# Fitting a helical minibinder to a DUF982 protein

A surface that mixes nonpolar and charged side chains poses a chemical problem: a binder must cover the nonpolar groups while leaving the charges either paired or in water. Here the surface belonged to a DUF982 domain-containing protein from Phyllobacterium, and its partner was a 65-residue minibinder. Every structure and binding effect described below was computed rather than measured.

Target sequence: MNTAAAMRKLSFPYVTIETGRTGTLRNITCVEEAFEWLTLYWPKQYRGARWSMAHQACIDATNRKASVTSVQKAFIEAAKEAGIYFNQQKFPVRT

Starting binder sequence: MDNEEIIEFLERLVRILERHLRDRSPEIRRALRELRRQVRAGRRREDPEAAVRALTEFVYFYLDN

A model of the two together, with the target as the first chain:
């Protein structure tokens, strides 16, 4: 019995977000983690349309109504809307 | 994914909601108990769509305001 194949985490290429209180970077790797962040740690003032779409995409992915790629994209859009999306070019260094 | 994996994943999502919301109000605590009951019923009946609906309605009604 292949347990690893049966235990899908609904994984996607990670999305990095920056936590607002500590500046700590977090890598979000799967639908469960995205759902947790949207639900538990999302700033209330940024729970707009993109947040709602990402939340719904996470739920839909559990029942094969959305792909993990669509969850990743929706989560990125929600993170951009909230201003916590981390991109390598987000912090250019100037001397 | 098969139905059992879908329901198990949904149960993990319900536990996330319970961890976050169980102490927010008696109304939300009641709603979380009902949500868990609905997801468990979906497991027993092998009906993941009913469980997805229950979770979707909870999120929409209690988190999207």
């Amino acid at each position: 019995m292949n347990t690893a194949a049966a235990m899908r985490k609904l994984s996607f290429p990670y999305v990095t977000i920056e936590t607002g209180r500590t500046g700590t970077l977090r890598n979000i790797t799967c639908v469960e983690e995205a759902f947790e962040w949207l639900t538990l740690y999302w700033p209330k003032q940024y729970r707009g349309a993109r947040w709602s779409m990402a939340h719904q995409a996470c739920i839909d992915a559990t029942n094969r109504k959305a792909s993990v790629t669509s969850v990743q994209k929706a989560f990125i859009e929600a993170a951009k809307e909230a201003g916590i999306y981390f991109n390598q070019q987000k912090f250019p260094v100037r001397t | 994914m098969d139905n059992e994996e879908i329901i198990e994943f949904l149960e993990r999502l319900v536990r996330i909601l319970e961890r976050h919301l169980r102490d927010r109000s008696p109304e939300i605590r009641r709603a979380l108990r009902e949500l868990r009951r609905q997801v468990r019923a979906g497991r027993r009946r092998e009906d993941p769509e009913a469980a997805v609906r229950a979770l979707t309605e909870f999120v929409y009604f209690y988190l999207d305001n």

Each mutant was built from the current lead, the best design to that point, and compared with it.

## The faces of helices 1 and 3

The first mutant, R12L+V52N, altered binder helices 1 and 3. The starting design had no reliably placed complex, so neither old residue had assignable contacts. It seemed that the pair left predicted affinity about where it was, and the starting design was kept. Placement remained uncertain, allowing no structural explanation.

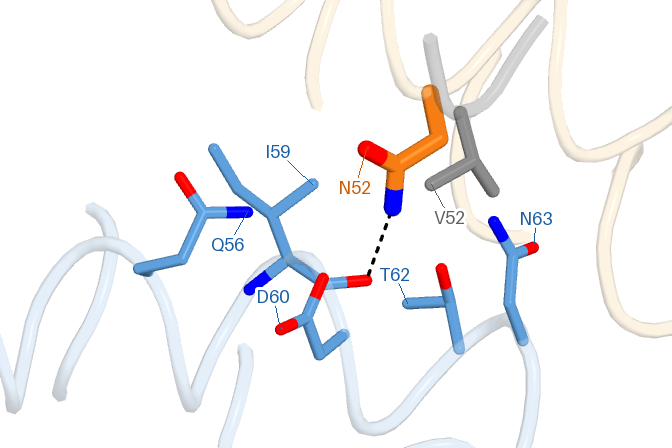
V52N near target Ile59, Thr62 and Asn63, with the old side chain gray, the new one orange and target residues blue. Each close-up shows one of several predicted models, with close polar atoms joined by dashes; only those that persist from model to model count as bonds in the text.

L17E+D64V added a charge to helix 1 and removed one from helix 3, again at positions without known partners. The computed verdict was a loss. This mutant also lacked a dependable binding mode, so contacts could not explain the result.

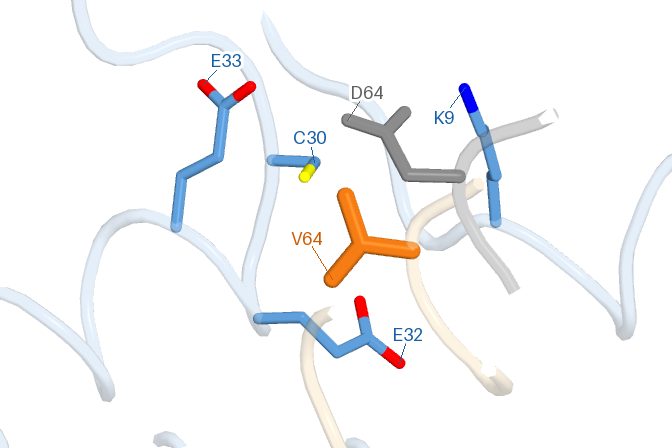
D64V near target Lys9, Cys30, Glu32 and Glu33, with the old binder laid onto the new pose.

L13F+E49D enlarged a nonpolar side chain in helix 1 and shortened an acidic one in helix 3, neither with established contacts. Within the binder, the change increased predicted affinity, and this mutant became the current lead. A defined complex emerged, with binder Phe13 nestled among target Glu32, Phe35, Cys58, Ile59 and Thr62, and binder Asp49 hydrogen-bonded to target Asn63. The broad ring plausibly supplied an anchor, although neither replacement was tested alone.

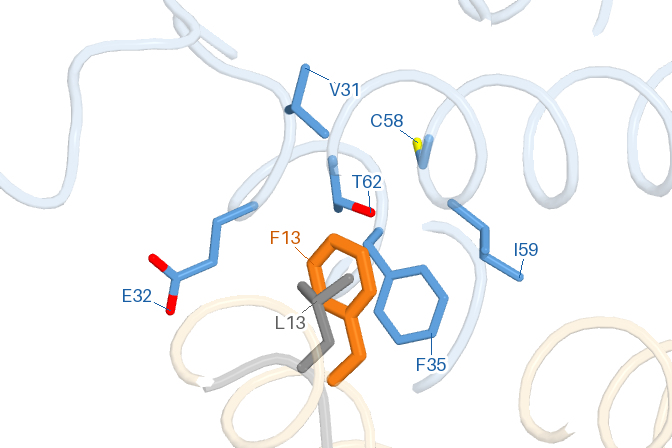
L13F among target Glu32, Phe35, Cys58, Ile59 and Thr62.

L63E replaced the helix 3 leucine that rested against target Trp51. Predicted binding worsened. The binder could no longer be placed with confidence, perhaps because a carboxylate was a poor substitute for hydrocarbon beside an indole ring.

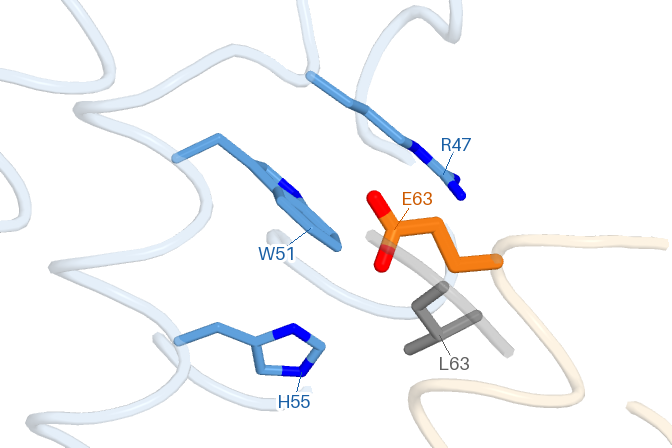
L63E near target Arg47, Trp51 and His55.

L17M+D49Y changed binder Leu17, which touched target Phe35, and binder Asp49, the partner of target Asn63. In the model, the pair rendered the binder far less sticky toward the target. No trustworthy complex remained. A more flexible methionine or a bulky ring in place of a short hydrogen-bond acceptor could have been responsible.

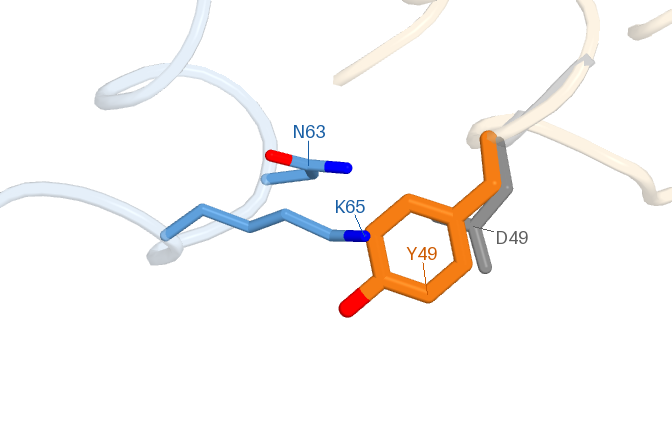
D49Y near target Asn63 and Lys65, with the mutant laid onto the earlier design's pose.

## The two ends of the binder

I6T+Y60E replaced binder Ile6, which lay against target Thr62 and Asn63, and binder Tyr60, which had no persistent target contact. The pair appeared to leave predicted affinity far higher, and both replacements were carried forward.

Binder Thr6 kept the old packing and added a hydrogen bond to the backbone of target Thr62, while binder Glu60 found no steady partner. Elsewhere, binder Asp2 and Glu5 formed salt bridges with target Arg64. Binder Ile16 shifted from target Phe35 and Leu40 to Glu32, and binder Thr56 lost its hydrogen bond to target Gln56. Threonine, branched like isoleucine but bearing a hydroxyl, probably suited this polar edge, though an indirect contribution from Y60E could not be excluded.

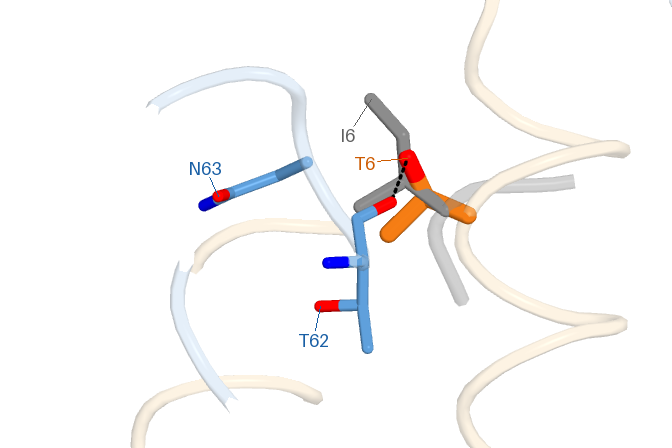
I6T beside target Thr62 and Asn63.

T56M+L63R changed two helix 3 residues: Thr56, which grazed target Ile59, and Leu63, which met target Trp51. The predicted verdict was a loss. Binder Met56 reached target Gln56 and Ile59, while binder Arg63 stayed against Trp51 and hydrogen-bonded to target Ser52. Despite further gains elsewhere, binder His20, Val59 and Tyr62 lost interactions with target Tyr41, Phe35 and Leu40, respectively. The longer side chains may have unsettled the surrounding fit.

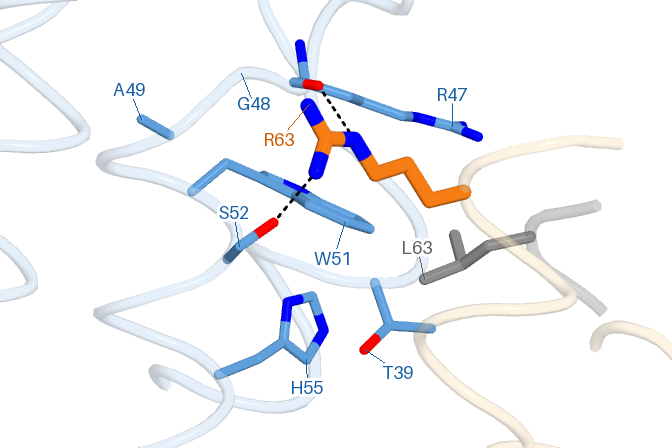
L63R, from T56M+L63R, near target Arg47, Trp51, Ser52 and His55.

D2S+L63R combined the same replacement beside target Trp51 with removal of the helix 1 carboxylate paired with target Arg64. Within the binder, this change greatly decreased predicted affinity. Binder Ser2 only brushed Arg64, and binder Glu5 lost its bridge to that residue too. Binder Arg63 again met target Trp51 and Ser52. Lost charge pairing probably accounted for part of the decline.

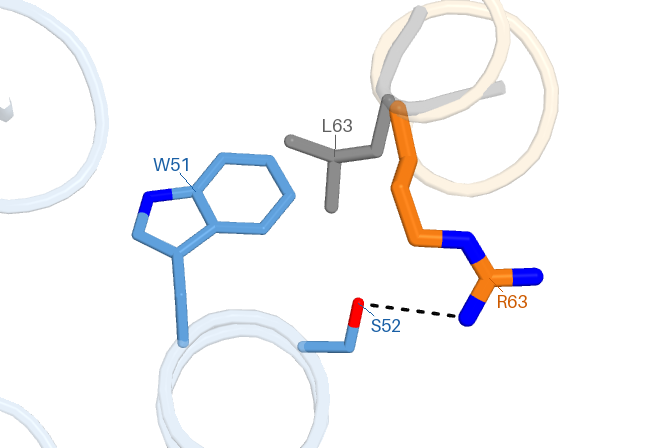
L63R, from D2S+L63R, beside target Trp51 and Ser52, with the old binder laid onto the new pose.

D2S alone isolated the replacement of the aspartate that bridged to target Arg64. Modelled binding worsened, though less than with the pair. Binder Ser2 made no lasting contact, and binder Glu5 again lost its Arg64 bridge, while binder Met1 settled against the arginine. The two acids apparently worked together to hold this target loop.

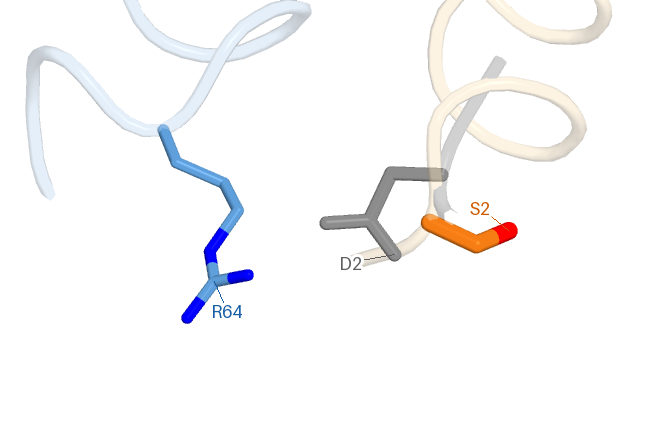
D2S near target Arg64.

L63R alone exchanged the leucine against target Trp51 for a long, positively charged side chain. In the calculation, it rendered the binder less sticky. Binder Arg63 retained the Trp51 contact and bonded to target Ser52, but binder Tyr62 left target Leu40 and binder His20 lost its bond to target Tyr41. Since glutamate had also fared poorly, position 63 seemed to prefer a nonpolar group to either charge.

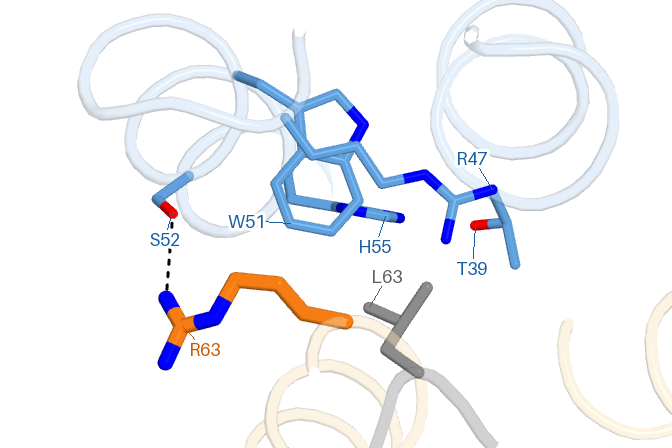
L63R near target Thr39, Arg47, Trp51, Ser52 and His55.

## The middle of the interface

Y62Q replaced the helix 3 tyrosine that lay across target Thr39 and Leu40. It seemed to leave computed affinity far lower. Binder Gln62 held no stable contact, and binder Val59 and Leu63 parted from target Phe35 and Trp51, respectively. The ring had probably helped seat this whole stretch of helix.

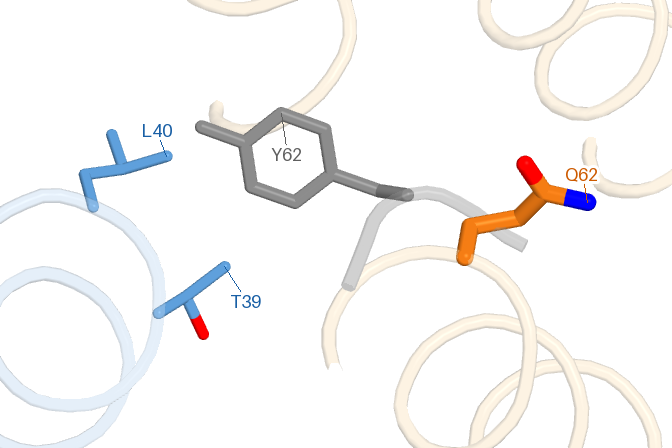
Y62Q beside target Thr39 and Leu40.

V59Y enlarged the helix 3 valine that touched target Phe35 and His55. The computed verdict was a large loss. Binder Tyr59 kept His55 and reached target Trp51 but gave up Phe35, suggesting that the ring was too large for the space valine had filled.

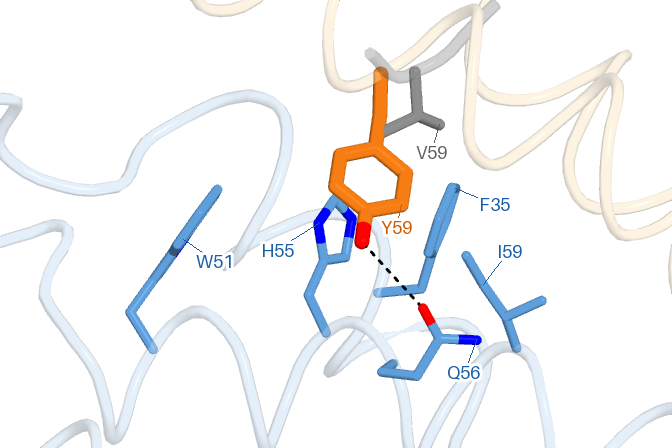
V59Y among target Phe35, Trp51, His55, Gln56 and Ile59.

F9Y+F13Q made two helix 1 positions more polar. Binder Phe9 had contacted target Arg8, Leu10 and Thr62, and binder Phe13 had contacted target Glu32, Phe35, Cys58 and Thr62. The change sharply decreased the binder's predicted affinity. Its placement became uncertain, consistent with the loss of an aromatic anchor, although the added hydroxyl at position 9 might have shared the blame.

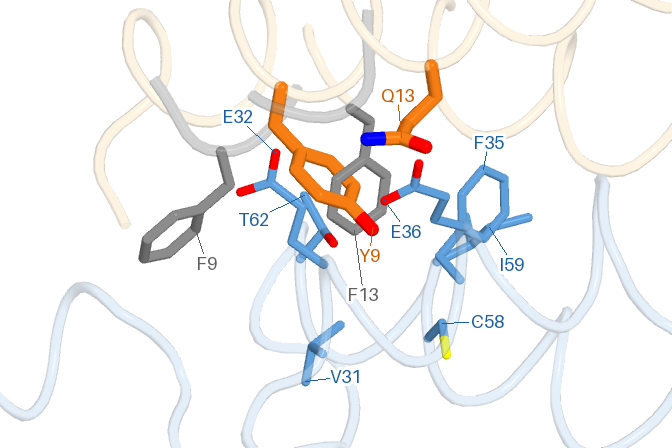
F9Y+F13Q near target Glu32, Phe35, Cys58, Ile59 and Thr62.

F9P+R12K replaced the same Phe9 along with binder Arg12, which formed a salt bridge to target Glu32. Predicted binding worsened. Binder Lys12 preserved the bridge, and binder Pro9 still touched target Leu10 and Thr62, but not Arg8. Bridges from binder Asp2 to target Arg64 and binder Glu5 to target Arg8 disappeared. Proline, lacking a backbone amide hydrogen, may have distorted the start of the helix.

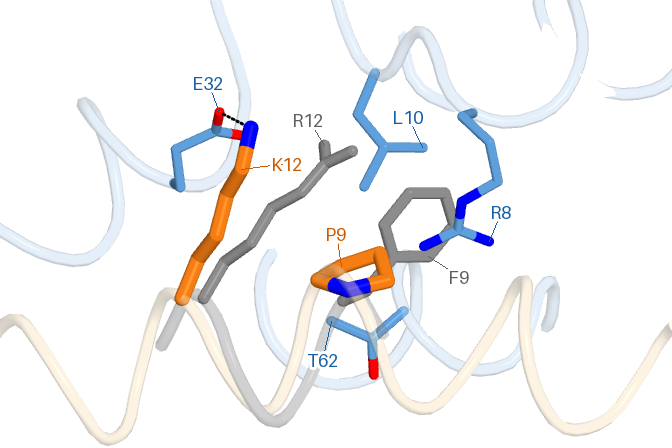
F9P+R12K near target Arg8, Leu10, Glu32 and Thr62.

## The rim of the interface

H20G removed the helix 1 side chain that lay against target Leu40 and Tyr41 and hydrogen-bonded to the latter. In the model, it rendered the binder stickier, and the mutant became the current lead. Binder Gly20 merely skimmed Leu40, so the contacts did not explain the gain. Relief of crowding was one possibility.

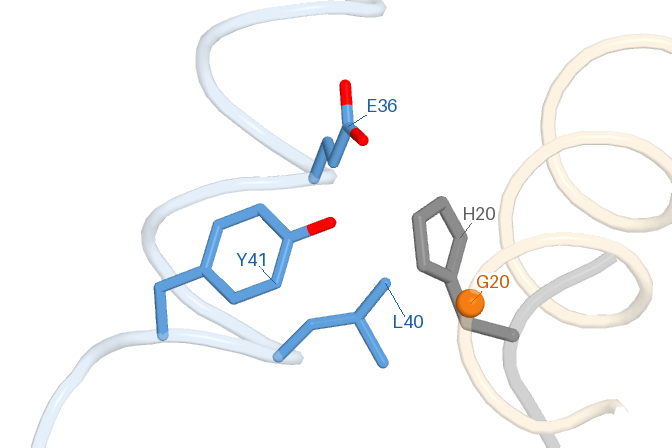
H20G near target Glu36, Leu40 and Tyr41.

V52A+L63R trimmed binder Val52, in slight contact with target Ile59, Thr62 and Asn63, and again replaced the leucine beside target Trp51. The pair appeared to leave predicted affinity lower. Binder Ala52 grazed Ile59 and Asn63, and binder Arg63 met target Trp51 and Ser52. Binder Val59 and Tyr62 lost target Phe35 and Leu40, while binder Arg24 approached the like-charged target Arg47. The resemblance to earlier L63R mutants implicated that replacement, leaving alanine's effect unresolved.

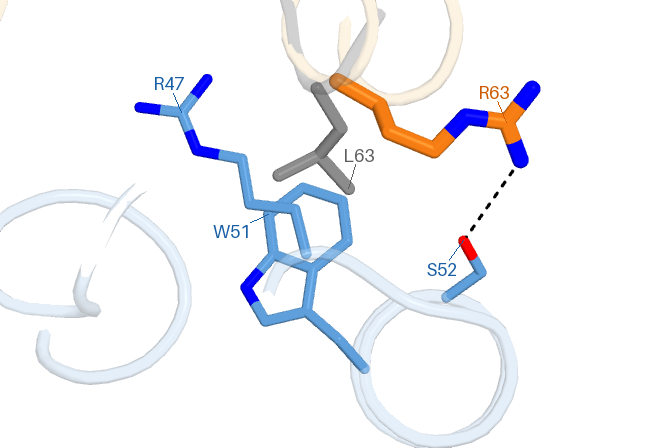
L63R, from V52A+L63R, near target Arg47, Trp51 and Ser52, with the old binder laid onto the new pose.

## The whole interface

The best design carried I6T+L13F+H20G+E49D+Y60E. Its predicted binding was far better than that of the starting design, and its interface was modelled with confidence.

Final binder sequence: MDNEETIEFLERFVRILERGLRDRSPEIRRALRELRRQVRAGRRREDPDAAVRALTEFVEFYLDN

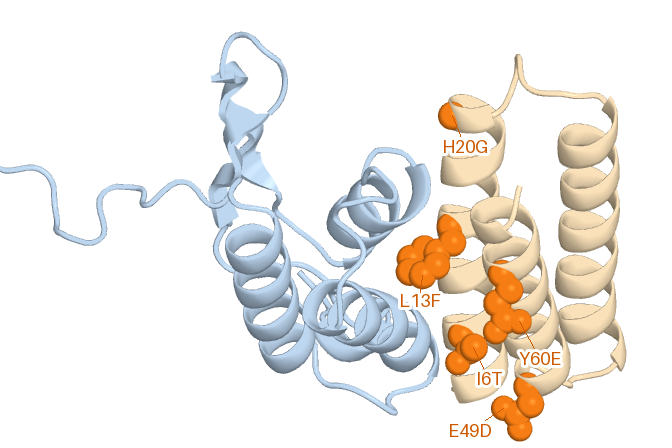
The final complex, with the target pale blue, the binder pale orange and side chains differing from the start as orange spheres.

The predictions favored a nonpolar center spread over two binder helices. On helix 1, Phe13 sat among target Phe35, Cys58 and Thr62, flanked by binder Phe9 and Leu17. Helix 3 fared best with compact Val59 against target Phe35, aromatic Tyr62 across target Thr39 and Leu40, and nonpolar Leu63 against target Trp51.

Around this center, the favored design placed binder Thr6 at the backbone of target Thr62, acids at binder positions 2 and 5 near target Arg64 and Arg8, and a positive charge at binder position 12 opposite target Glu32. Glycine was preferred to histidine at binder position 20. The predictions disfavored charge at binder position 63, tyrosine at 59, glutamine at 62 and serine at 2, as well as the paired replacements that made positions 9 and 13 more polar or put proline into helix 1.